Nanobody edits against an Amaricoccus PepSY domain-containing protein

The target is a PepSY domain-containing protein from Amaricoccus, possibly a single domain of it.

Target sequence: MRIVPLAFAATLTALPAAAQNLPPANSLPLSEVVAKVEKTQPVRVFTEIEWEDDGYWDFDFINTDNRRARIRIDPFSGEPWSRRR

Starting nanobody (VHH): EVQLVESGGGLVQAGGSLRLSCAASGFSVSDSTMTWYRQAPGKEREWVAAIFPNGKTTYADSVKGRFTISRDNSKNTVYLQMNSLKPEDTAVYYCNVAVEKYGGLFLDYWGQGTQVTVSS

Co-folded model of the target and the binder:
């Protein structure tokens, strides 16, 4: 029996690999991080959540005073991030 | 309390000049990146110019060579000198700063804006 190779075109052009630096597998799920931020910050609405190459979550939000705020969050603890020595 | 108060707007003929001021309180302008934005009716707010703590300045292409951002640390004030004004420079001009409060938290502050109208 001949196996005919299915030449289904791999039309997947190389997308920019913008996610070459992903959150570590042993870090908190993003859903838990969001919950911690909502508990500790006066969030009215999140406007953007990004994973940054430096190893933190970057949360942009409008707070309950209608002011734009940004906070950097450690993916392992869900606490405010600071650059380690 | 952080506050930004813009002034110096008004009506000017094309080719004219204006100097805008942004009086700051609650932080030192020398420690923060200070930014001017503008918003014309029906358009999105547009970045215009910035001055960094080290004194370096940057400008949007549309204003390079005509606008100059500067600061006077003793008055805690940032300026936007606008020369060779065009009708397309008509907008409300806003001063902006993002101030770090603690633990990686940054809050954006905006003034109420000052109207610049350039007649042809």
């Amino acid at each position: 029996m001949r196996i005919v190779p299915l030449a289904f075109a791999a039309t997947l052009t190389a997308l920019p690999a913008a996610a070459q630096n992903l959150p570590p597998a042993n870090s908190l799920p993003l859903s838990e991080v969001v919950a911690k931020v909502e508990k500790t910050q006066p969030v009215r609405v999140f406007t953007e959540i990004e994973w940054e190459d430096d190893g933190y979550w970057d949360f942009d939000f409008i707070n309950t005073d209608n002011r734009r705020a940004r906070i950097r969050i450690d993916p392992f603890s869900g606490e405010p991030w600071s650059r380690r020595r | 309390e952080v506050q930004l108060v813009e002034s110096g707007g008004g009506l000017v003929q094309a080719g004219g000049s204006l100097r805008l001021s942004c009086a700051a309180s609650g932080f030192s302008v020398s420690d923060s990146t200070m930014t001017w934005y503008r918003q014309a009716p029906g358009k999105e707010r547009e970045w215009v110019a910035a001055i960094f703590p080290n004194g370096k300045t940057t400008y949007a292409d549309s204003v390079k060579g005509r606008f100059t951002i500067s600061r006077d640390n003793s008055k805690n004030t940032v300026y936007l000198q606008m020369n060779s004004l065009k009708p397309e420079d008509t907008a409300v001009y806003y001063c902006n700063v993002a101030v770090e409060k603690y633990g990686g938290l940054f809050l954006d502050y905006w003034g109420q804006g000052t109207q610049v109208t350039v007649s042809s």

The target site comprises strand residues Phe61, Asn63 and Arg67 through Arg72, with loop residues Gln41, Pro80, Trp81 and Ser82. Numbering is sequential along each chain, not by antibody convention. All structures and binding outcomes are computed, and none has been measured. Every edit is to the binder, in CDR3 unless noted. The starting design, which cannot be placed reliably on the target, is the first running best.

1. The first mutant has proline in place of Gly103, which has no dependable contacts. It is predicted to be the stronger binder and becomes the running best. Pro103 grazes target Pro80, Trp81 and Ser82. With so little contact, the benefit may come from stiffening the loop.

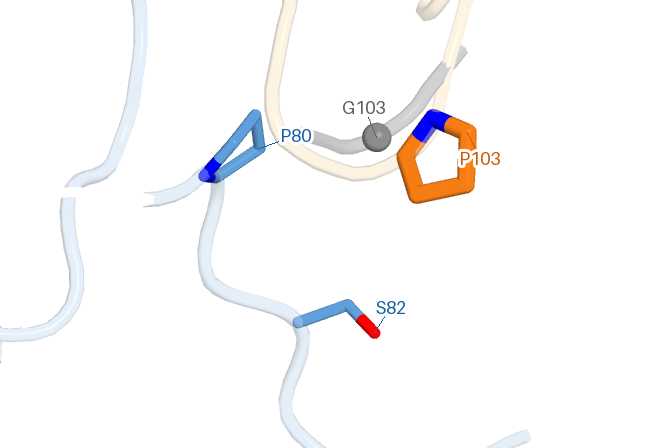
Proline in place of Gly103 near target Pro80 and Ser82, with the old side chain gray, the new one orange and target residues blue. In every panel, a dashed line is a polar contact in that particular model; the description keeps to bonds found in a majority of the models.

2. Methionine is put in place of Ala98, which only brushes target Arg70. The predicted effect on binding is an improvement, and the edit is kept. Met98 rests on target Ala69 and Arg70, and binder Phe106 gains contact with Arg70, although binder Leu107 and Tyr109 lose packing. The longer nonpolar side chain probably covers surface that alanine cannot reach.

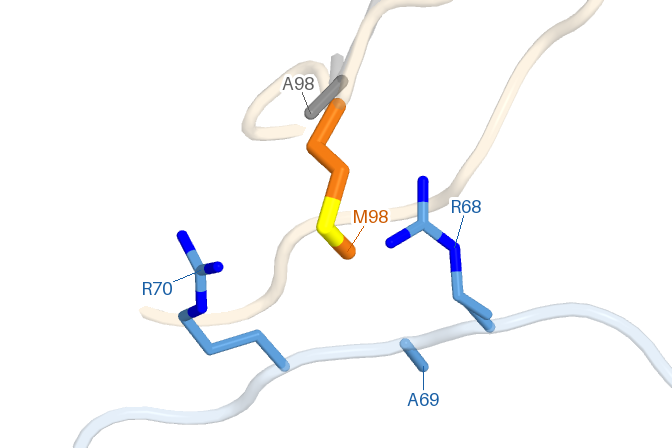
Methionine in place of Ala98, with target Arg68, Ala69 and Arg70.

3. This mutant has glycine in place of Leu107, which lightly touches target Arg67, Arg68 and Ala69. The modelled complex seems much more loosely bound, so leucine stays. No reliable pose remains, suggesting that even a lightly touching side chain helps seat or shape the loop.

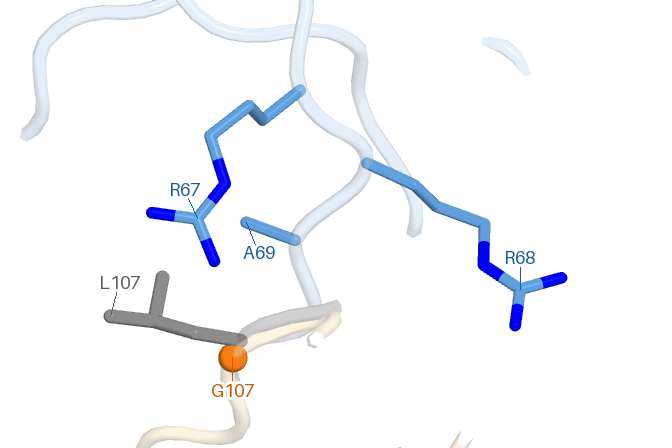
Glycine in place of Leu107, with target Arg67, Arg68 and Ala69.

4. Here histidine is examined in place of Gly104, whose backbone hydrogen-bonds to that of target Arg72. Predicted binding is greatly diminished, and the edit is dropped. His104 keeps that bond, lies against target Arg72 and Trp81, and hydrogen-bonds to the Trp81 backbone. Binder Leu107 regains packing, but binder Asp108 loses its salt bridge to target Arg68. The loop may need glycine's backbone freedom more than added contact.

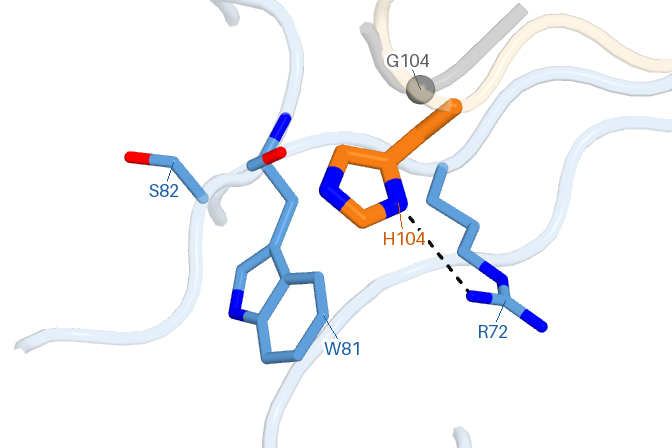
Histidine in place of Gly104, with target Arg72, Trp81 and Ser82.

5. Glutamate is put in place of Asp108, which hydrogen-bonds through its backbone to target Arg67 and Arg68, and both packs and forms a salt bridge with Arg68. The predicted outcome is a gain of affinity, and the edit is carried forward. Glu108 keeps these contacts except the salt bridge. Binder Leu107 and Tyr109 settle against target Arg67, and Leu107 also against Ala69, while binder Met98 leaves Ala69. The longer side chain may let its neighbours sit better.

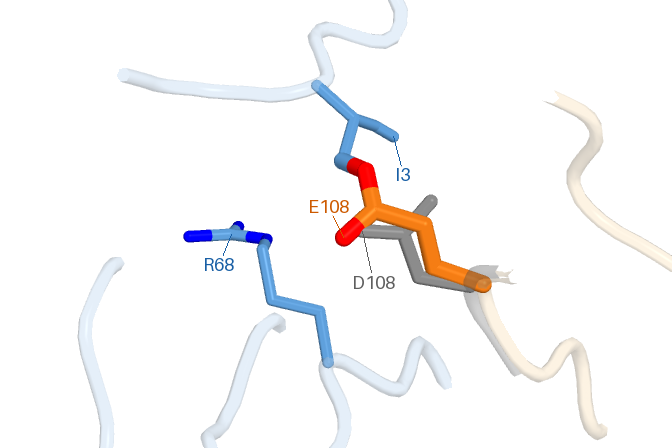
Glutamate in place of Asp108, with target Ile3 and Arg68 and the old binder laid onto the new pose.

6. This mutant has serine in place of Thr58 (CDR2), proline in place of Val99 and isoleucine in place of Leu107. Of the old residues, only Leu107 steadily touches the target, at Arg67 and Ala69. The predicted hold is tighter, and all three edits are kept. Ser58 and Pro99 make no lasting contact, and Ile107 rests on Arg67. Binder Met98 regains target Ala69, while binder Glu108 loses its hydrogen bond to Arg67. A stiffer loop is plausible, but no single edit can be credited.

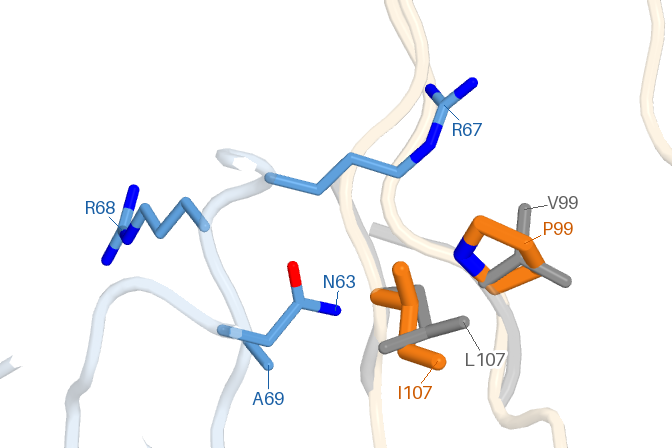
Isoleucine in place of Leu107 and proline in place of Val99, with target Asn63, Arg67, Arg68 and Ala69.

7. Tyrosine is put in place of Phe106, which pairs backbones with target Arg70 and lies against Arg72. The mutant is predicted to be about as strong a binder as the running best, so phenylalanine stays. Tyr106 preserves both contacts and adds a hydrogen bond to Arg72, which may merely replace one to water.

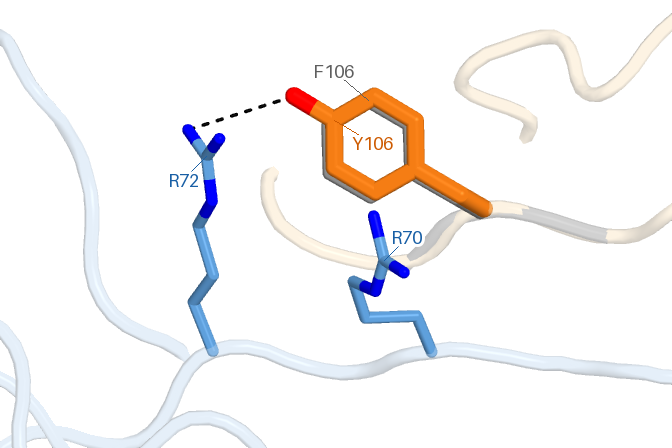
Tyrosine in place of Phe106, with target Arg70 and Arg72.

8. This mutant has isoleucine in place of Leu105, leucine in place of Phe106 and leucine in place of Ile107. The old residues rest on target Ile71, Arg72 and Arg67, respectively, and Phe106 also pairs with the Arg70 backbone. The predicted effect is a large reduction in binding, and none is kept. Those contacts persist, Leu107 adds target Ala69, binder Glu100 gains a salt bridge to Arg72, and binder Glu108 regains its bond to Arg67. The contacts do not explain the loss, though removing an aromatic ring from beside arginine may contribute.

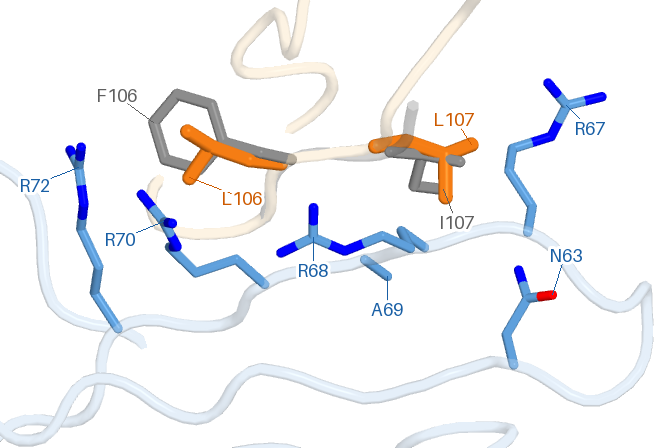
Leucine in place of both Phe106 and Ile107, with target Asn63, Arg67 through Arg70, and Arg72.

9. Phenylalanine is put in place of Leu105, proline in place of Phe106 and asparagine in place of Tyr109. The old residues contact target Ile71, Arg70 and Arg72, and Arg67, in that order. The modelled complex seems far more loosely bound, and the mutant is discarded. It has no dependable pose. Proline lacks a backbone NH and could disrupt pairing with Arg70, but its effect is not isolated.

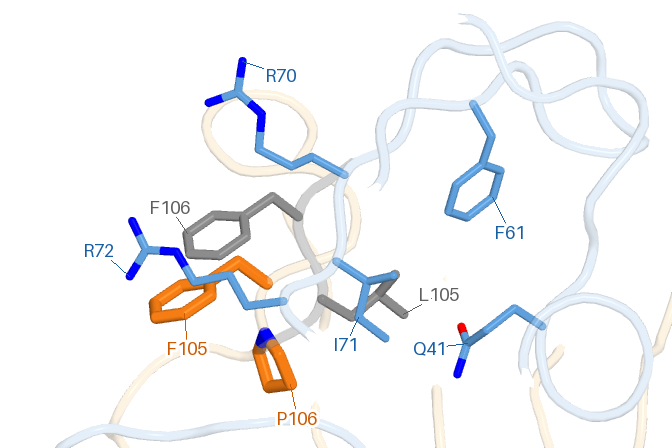
Phenylalanine in place of Leu105 and proline in place of Phe106, with target Gln41, Phe61, Arg70, Ile71 and Arg72.

10. Here aspartate is examined in place of Ile107, which lies against target Arg67. Predicted binding is sharply diminished, so isoleucine stays. Asp107 only skims target Arg68 and Ala69 and forms no salt bridge. Despite the nearby arginines, this position seems to need nonpolar packing, as the glycine mutant also suggests.

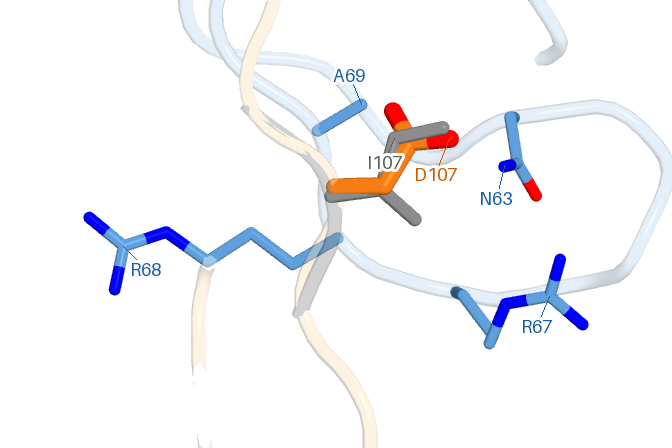
Aspartate in place of Ile107, with target Asn63, Arg67, Arg68 and Ala69.

11. This mutant has valine in place of Pro103, glutamine in place of Gly104 and tyrosine in place of Ile107. Pro103 brushes target Pro80 and Trp81, Gly104 pairs with the Arg72 backbone, and Ile107 rests on Arg67. The predicted outcome is a loss of affinity, and the running best stands. Val103 grazes Pro80, Gln104 adds packing on Arg72 and Trp81, Tyr107 adds target Ala69, and binder Glu108 regains its bond to Arg67. Losing proline and glycine may disturb the loop, although the edits cannot be separated.

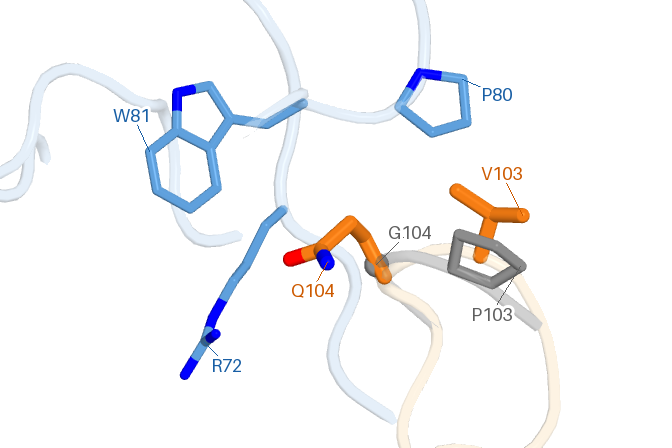
Glutamine in place of Gly104 and valine in place of Pro103, with target Arg72, Pro80 and Trp81.

12. The edit is valine in place of Ile107, which contacts target Arg67. The predicted hold is about the same, and isoleucine is retained. Val107 also rests on Arg67, so a smaller branched, nonpolar side chain apparently suffices.

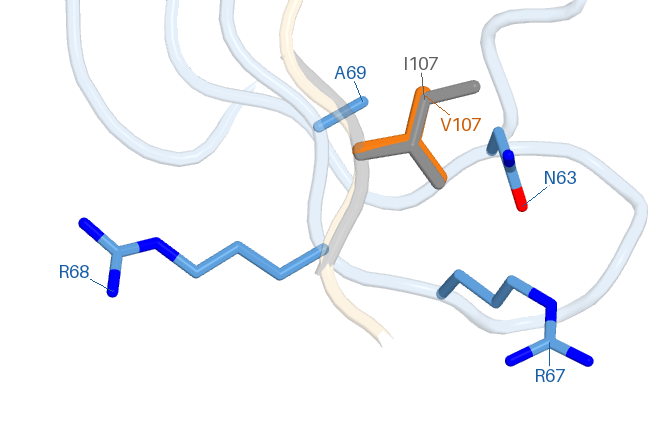
Valine in place of Ile107, with target Asn63, Arg67, Arg68 and Ala69.

13. This mutant has aspartate in place of Met98, tyrosine in place of Gly104 and tryptophan in place of Glu108. Met98 covers target Arg68 through Arg70, Gly104 pairs with the Arg72 backbone, and Glu108 pairs and packs with Arg68. It is predicted to be much the weaker binder and is set aside. No reliable pose is found. Lost nonpolar packing, lost backbone freedom or the bulk of tryptophan could each be responsible.

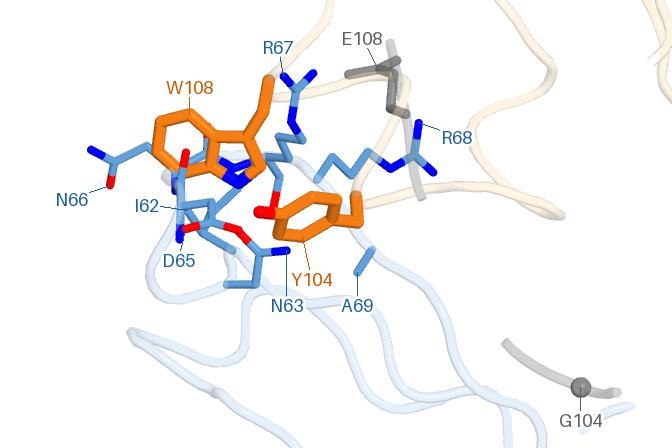
Tryptophan in place of Glu108 and tyrosine in place of Gly104, laid onto the earlier design's pose, with target Ile62, Asn63 and Asp65 through Ala69.

14. Asparagine is put in place of Ser32 (CDR1), leucine in place of Phe52 (CDR2) and valine in place of Lys101. None of the old residues steadily touches the target. The predicted effect is an improvement, and all three edits are carried forward. The new residues make no lasting contact either, so contacts do not explain the gain. Removing a positive charge may suit this arginine-rich site, but that edit is not tested alone.

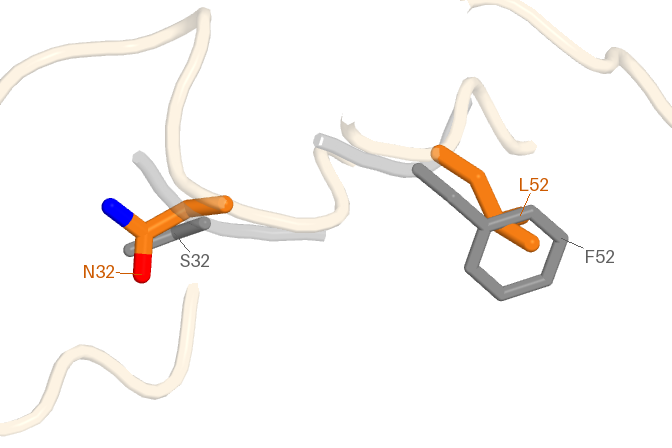
Asparagine in place of Ser32 and leucine in place of Phe52, with no target residue close enough to draw.

15. This mutant has isoleucine in place of Gly104, the backbone partner of target Arg72. The modelled complex seems much more loosely bound, so glycine stays. Ile104 keeps the hydrogen bond and presses against target Ile71, Arg72, Pro80 and Arg83. As with histidine, more contact accompanies a worse prediction, suggesting that a side chain here strains or crowds the loop.

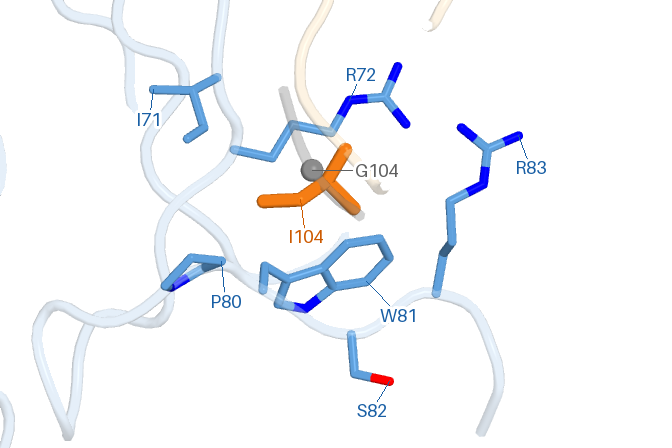
Isoleucine in place of Gly104, with target Ile71, Arg72 and Pro80 through Arg83.

16. Here aspartate is examined in place of Glu108, which in the current model has backbone pairing, packing and a salt bridge with target Arg68. Predicted binding is diminished, and glutamate is retained. Asp108 keeps the pairing and packing and bonds through its backbone to target Arg67, but loses the salt bridge. Glutamate is also favored in mutant 5, where it lacks that bridge, so its length may matter more than the ion pair.

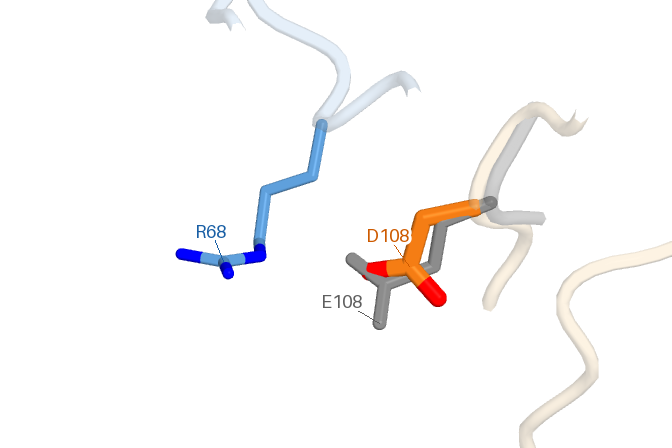
Aspartate in place of Glu108, with target Arg68.

The overall best is mutant 14, which is predicted to bind far better than the starting design and has a confidently modelled interface.

Final sequence: EVQLVESGGGLVQAGGSLRLSCAASGFSVSDNTMTWYRQAPGKEREWVAAILPNGKTSYADSVKGRFTISRDNSKNTVYLQMNSLKPEDTAVYYCNVMPEVYPGLFIEYWGQGTQVTVSS

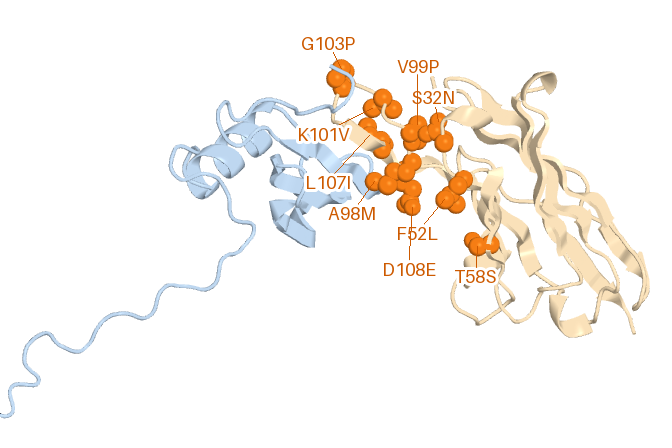
The whole final complex, with the target pale blue, the binder pale orange and side chains that differ from the start as orange spheres.

The predictions favor a CDR3 that runs along the target strand, with the backbones of binder Gly104, Phe106 and Glu108 hydrogen-bonded to target Arg72, Arg70 and Arg68. On the binder, they favor glycine at 104, phenylalanine or tyrosine at 106 against Arg72, isoleucine or valine at 107 against Arg67, and glutamate over aspartate at 108. Methionine at 98 covers target Ala69 and Arg70, and proline at 103 may steady the loop. Binder Leu105, on target Gln41 and Ile71, and binder Tyr109, on Arg67, complete the interface, though neither is varied alone. The predictions disfavor side chains at 104, glycine or aspartate at 107 and, less certainly, proline within the paired stretch. Extra contacts alone do not reliably improve predicted binding to this target.